Designing a minibinder against PF1050

The target was the UPF0127 protein PF1050 from Pyrococcus furiosus, and the binder was a helical miniprotein of 71 residues.

Target sequence: MLNVTKGKEIRIEVRFADNFIKRFLGLMFRKPRYVLIFVLPLETRINASVHGLFMREAIDVIFLNSNKEVVDLTVLKPWRFYVPKRPAKYIVEGPRGIIEALSVEVGDRLEWNRMI

Starting binder: NIEEEIMKSPLFKILAKAFKEFLTKLSDKYAKEDPDENHAKLKKDPKAFEENMDKVAKQKASSLILDMISQ

The site on the target combined helical residues, including F20, R23, F24, I46 and N47, with loops carrying H51, L53, F54, R56, W79 and F81. The starting binder met this aromatic-rich surface mainly through helices 2, 3 and 4. All structures and binding effects described here were computed, not measured. Each candidate was built from and compared with the parent, meaning the best design up to that point, and mutations always refer to the binder.

1. H39L rendered the binder neither more nor less potent in the prediction. In helix 3, the histidine had rested against target W79, and leucine did the same. Binder P35 and N38 also picked up contacts with target R56, but these brought no clear advantage, and the starting design remained the parent.

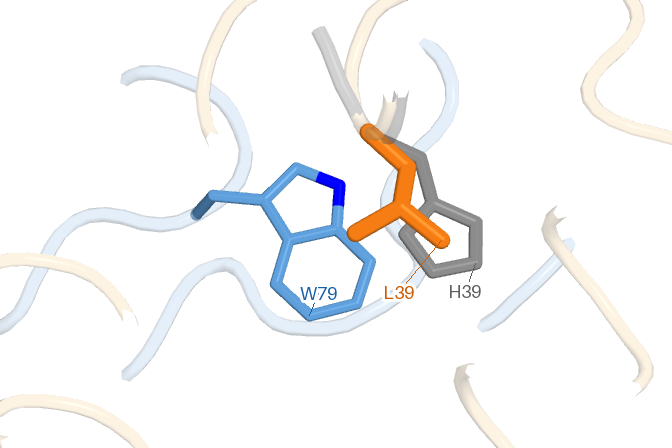
H39L beside target W79, with the old side chain in gray, the new one in orange and the target in blue. Dashes in these pictures mark polar contacts in a single prediction; the text goes by what most predictions agree on, which may be fewer bonds.

2. N52I seemed to enhance the computed affinity. The asparagine, in helix 4, had formed a hydrogen bond to the backbone of target W79. Isoleucine gave up that bond and nestled among target L53, W79, R80 and F81. In such largely nonpolar surroundings, burying a branched hydrocarbon side chain was probably worth more than the polar contact. This candidate became the parent.

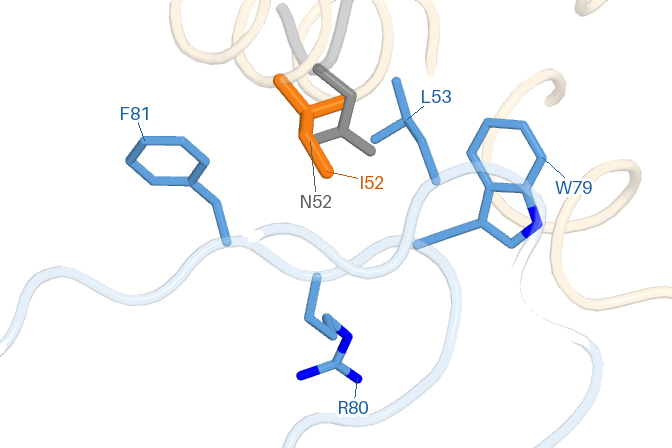
N52I with target L53, W79, R80 and F81.

3. S62H likely left complex formation unaffected, according to the model. Histidine preserved the serine's hydrogen bond from helix 4 to target N47 and added close contact with target I46 and N47. Meanwhile, binder E3 lost its own hydrogen bond to N47, so gains and losses may have cancelled. The mutation was not kept.

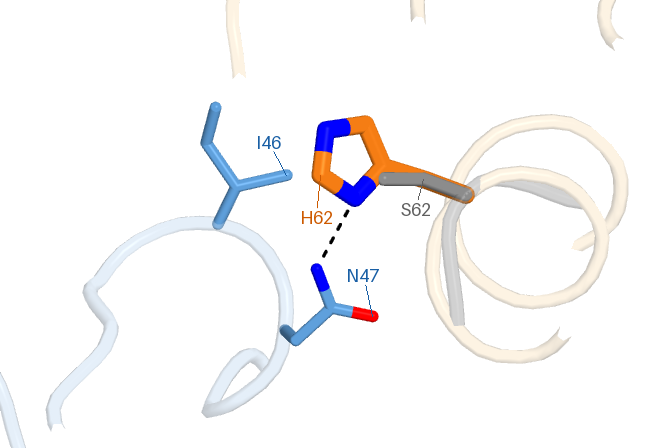
S62H with target I46 and N47.

4. The L42F variant of helix 3 came with three mutations in helix 4, giving L42→F + K55→I + K60→L + D67→W; this candidate was predicted to bind less strongly than the parent. Positions 42 and 55 retained their respective target partners, W79 and F81. Leucine at 60 lay against target F20 and F24. Tryptophan at 67 also touched F20, but it sacrificed the aspartate's salt bridge to target R23 and its hydrogen bond to the F20 backbone. That polar loss was a plausible cause, although no mutation was tested alone. The parent stayed.

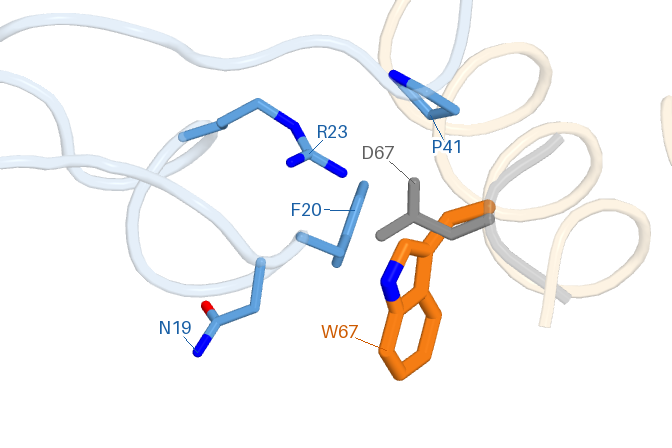
D67→W with target N19, F20, R23 and P41.

5. Applied to this binder, D34→N + H39→L + S62→N + S70→T was predicted to be beneficial for binding. In helix 4, asparagine at 62 kept the hydrogen bond to target N47 while fitting more closely against it, and threonine at 70 settled onto target P41, which serine had only grazed. Leucine at 39 stayed on target W79, and binder D36 gained a hydrogen bond to that tryptophan. Loop position 34 went from no steady contact to a faint one with target R56. Several small improvements in fit may have added up, and all four mutations passed into the new parent.

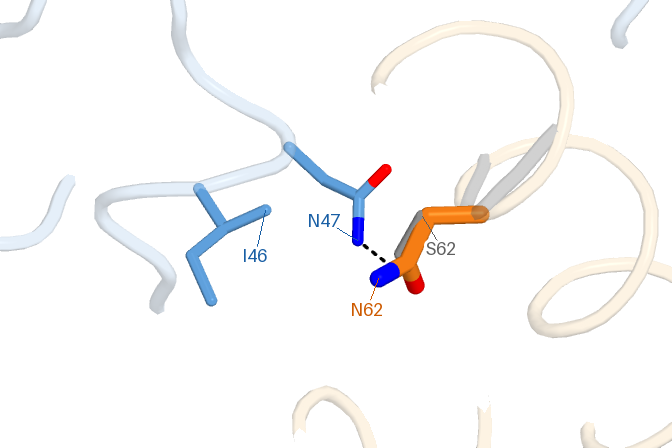
S62→N with target I46 and N47.

6. L39→A + V56→I + K60→Q + D67→A was expected to weaken binding. The first three positions held on to their target partners: W79 for 39, H51, L53 and F81 for 56, and F24 for 60. Alanine at 67, however, scarcely reached target F20 and R23, and both the hydrogen bond and the salt bridge disappeared. The parallel with candidate 4 suggested a role for the acidic side chain, without proving it. These mutations were dropped.

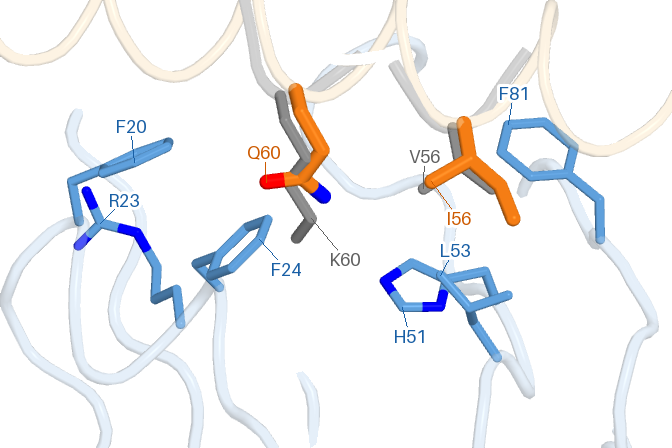
V56→I + K60→Q with target F20, R23, F24, H51, L53 and F81.

7. E50→D made the binder no more and no less potent in the model. Neither side chain at this helix 4 position had a lasting contact with the target. Shortening it while preserving its charge presumably mattered little to the interface, and the parent was retained.

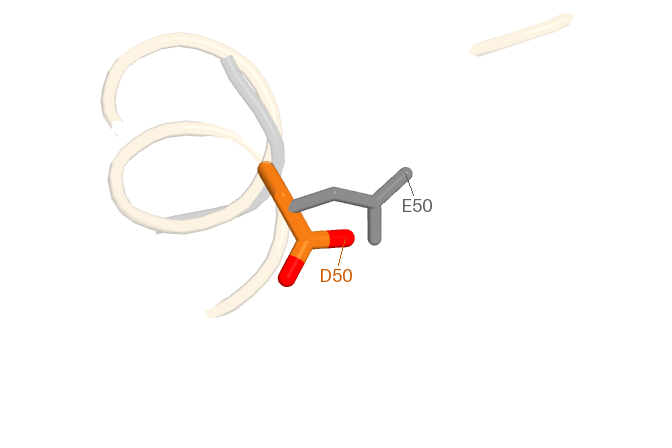
E50→D, with no target residue near enough to be drawn.

8. K60→F + D67→E seemed to leave the predicted affinity intact. Phenylalanine kept the lysine's contact with target F24 and extended to target H51, while helix 2 of the binder lost some contact with target F20 and F24. Glutamate at 67 touched F20 without hydrogen bonding to its backbone, but it preserved the salt bridge to target R23. This fitted the idea that charge mattered more there than the backbone bond. Neither mutation was carried forward.

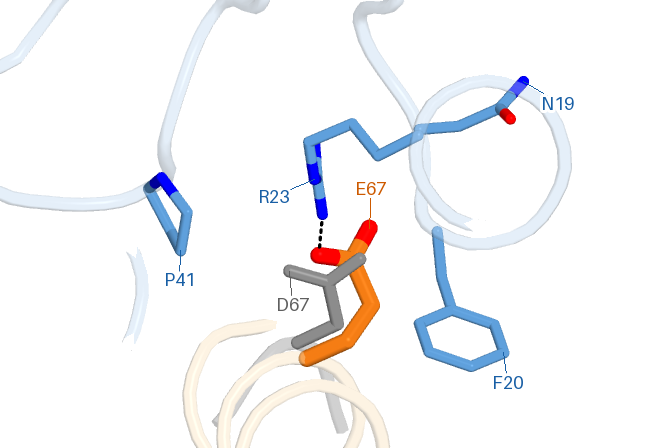
D67→E with target N19, F20, R23 and P41.

9. F22→I likely had no effect on modelled complex formation. The phenylalanine in helix 2 had leaned on target F24, whereas isoleucine found no steady partner. That aromatic contact therefore appeared dispensable, and the parent did not change.

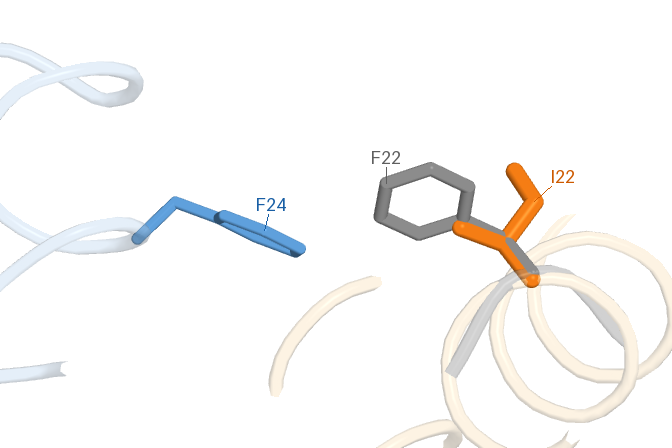
F22→I with target F24.

10. When binding was computed for E3→S + N62→S, the candidate bound about as strongly as the parent. Serine at 3, in helix 1, lost the glutamate's hydrogen bonds to target T44 and N47 and its contact with target I46. Serine at 62 still formed a hydrogen bond to N47, with a looser fit. The glutamate's bonds may have contributed little because water could satisfy the same groups. The parent kept E3 and N62.

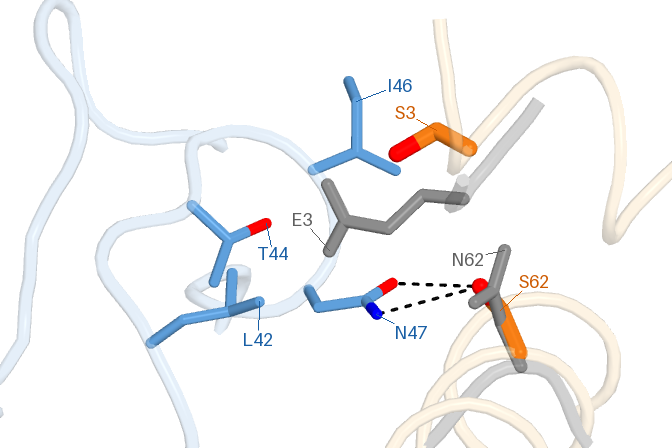
E3→S + N62→S with target L42, T44, I46 and N47.

11. L39→H + N62→S, which restored two starting residues, was predicted to be detrimental to binding. Histidine still met target W79 and serine still bonded to target N47, but close contact with target I46 and N47 thinned at binder positions 3, 59 and 62. The exchange at 39 had been neutral in candidate 1, and serine at 62 had been tolerated in candidate 10. Their effects may thus have been cumulative or dependent on context; the contacts did not settle which. L39 and N62 stayed in the parent.

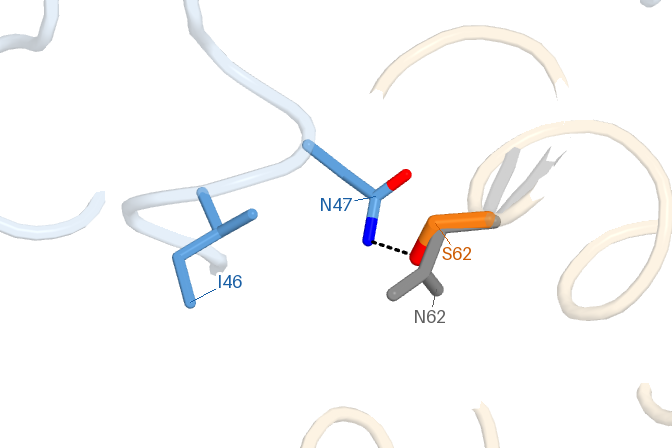
N62→S with target I46 and N47.

12. L26→P + Y30→F + L39→A + S63→A was expected to leave binding as it was. In helix 2, proline maintained the contact with target F54, and phenylalanine added target M55 and R56 to the tyrosine's partners, F29, F54 and W79. Alanine at 39 still touched target W79. Alanine at 63 remained against target F20 and kept the hydrogen bond to target N47, which came from the binder's backbone. Proline usually strains a helix, so the broader contact at 30 may have masked a cost. The set was not adopted.

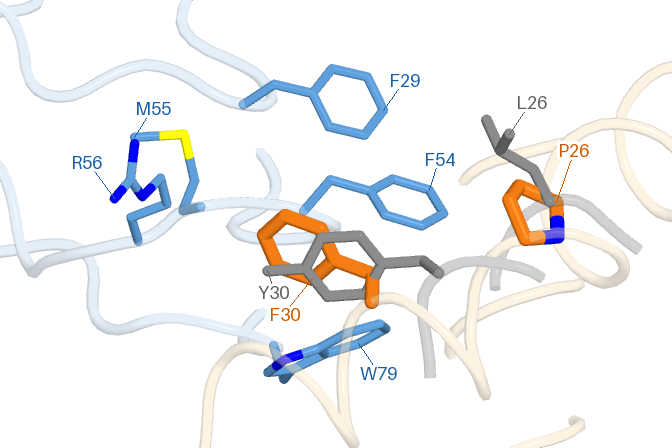
L26→P + Y30→F with target F29, F54, M55, R56 and W79.

13. K60→A left the binder's predicted potency about the same. Alanine still touched target F24 and also met target F20, while small polar contacts shifted elsewhere. The lysine's length and positive charge evidently offered little net benefit, but neither did removing them, so the parent stood.

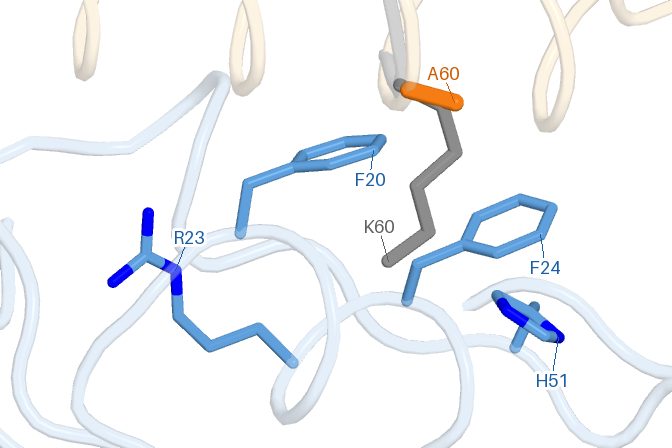
K60→A with target F20, R23, F24 and H51.

14. K60→Y + S63→A seemed to enhance the modelled affinity slightly. Like phenylalanine in candidate 8, tyrosine spanned target F24 and H51, and helix 2 again lost some contact with target F20 and F24. Tyrosine, however, also formed hydrogen bonds to H51 and the F24 backbone. Alanine at 63 reproduced the serine's contacts. The tyrosine hydroxyl was therefore a plausible source of the small gain, although neither mutation was isolated. Both entered the parent.

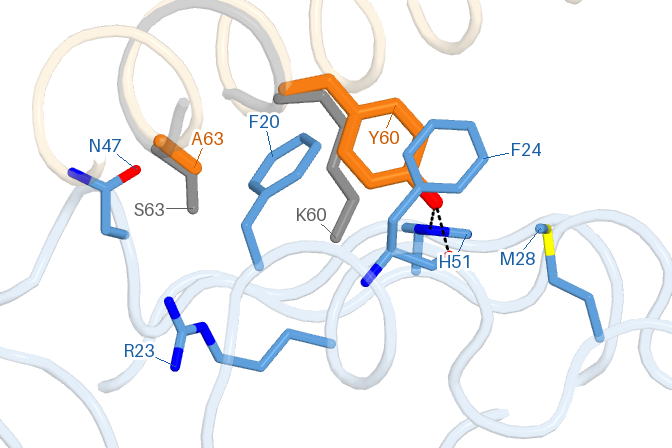
K60→Y + S63→A with target F20, R23, F24, M28, N47 and H51.

15. F22→Y + K55→F + V56→H + L64→I likely disfavored complex formation, and by a large predicted margin. Position 22 still only brushed target F24, position 64 stayed on target F20, and phenylalanine at 55 reached beyond target F81 to S49 and V83. Histidine at 56 inherited the valine's target neighbors, H51, L53 and F81, but binder I52 lost contact with target L53 and W79. A larger, polar residue at 56, the bulky ring at 55, or both may have pried this patch apart. The candidate was discarded.

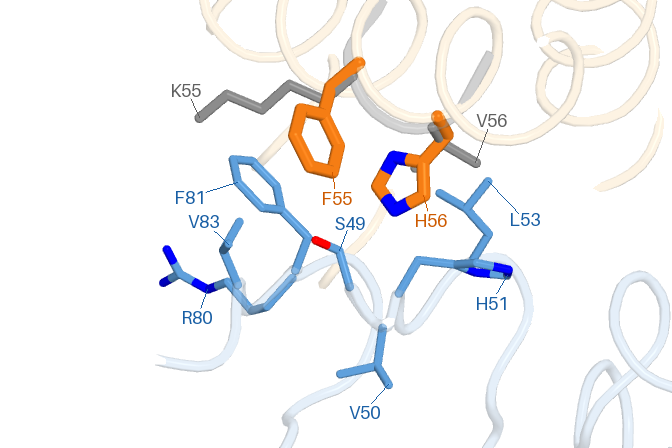
K55→F + V56→H with target S49, V50, H51, L53, R80, F81 and V83.

The best design overall was candidate 14, which carried D34→N + H39→L + N52→I + K60→Y + S62→N + S63→A + S70→T. It was predicted to bind far better than the starting binder, and its interface was modelled with confidence.

Final binder: NIEEEIMKSPLFKILAKAFKEFLTKLSDKYAKENPDENLAKLKKDPKAFEEIMDKVAKQYANALILDMITQ

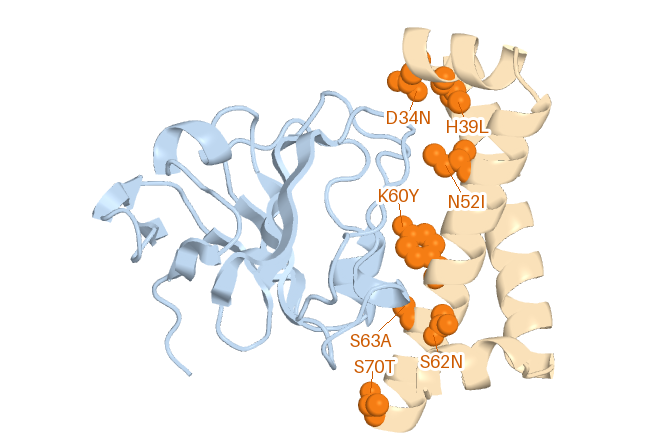
The whole final complex, with the target in pale blue, the binder in pale orange and side chains that differ from the start as orange spheres.

For this target, the predictions favored an interface carried mainly by binder helix 4. The clearest preference was for a branched hydrophobic residue at 52, facing target L53, W79, R80 and F81, with a compact nonpolar neighbor such as valine at 56. Evidence from combined mutations also favored tyrosine at 60, able to both cover and hydrogen bond to target F24 and H51, and an acidic residue at 67 opposite target R23. Leucine at 39 against target W79 and asparagine at 62 against target N47 were best retained together, while a small side chain sufficed at 63. Binder positions 3, 22 and 50 tolerated the substitutions tried.

The predictions argued against combinations that removed the negative charge at 67 or crowded positions 55 and 56 with rings. Extra contacts alone were often not enough: the favored designs placed fitting nonpolar side chains on the target's aromatic patches while keeping polar partners for target R23 and N47.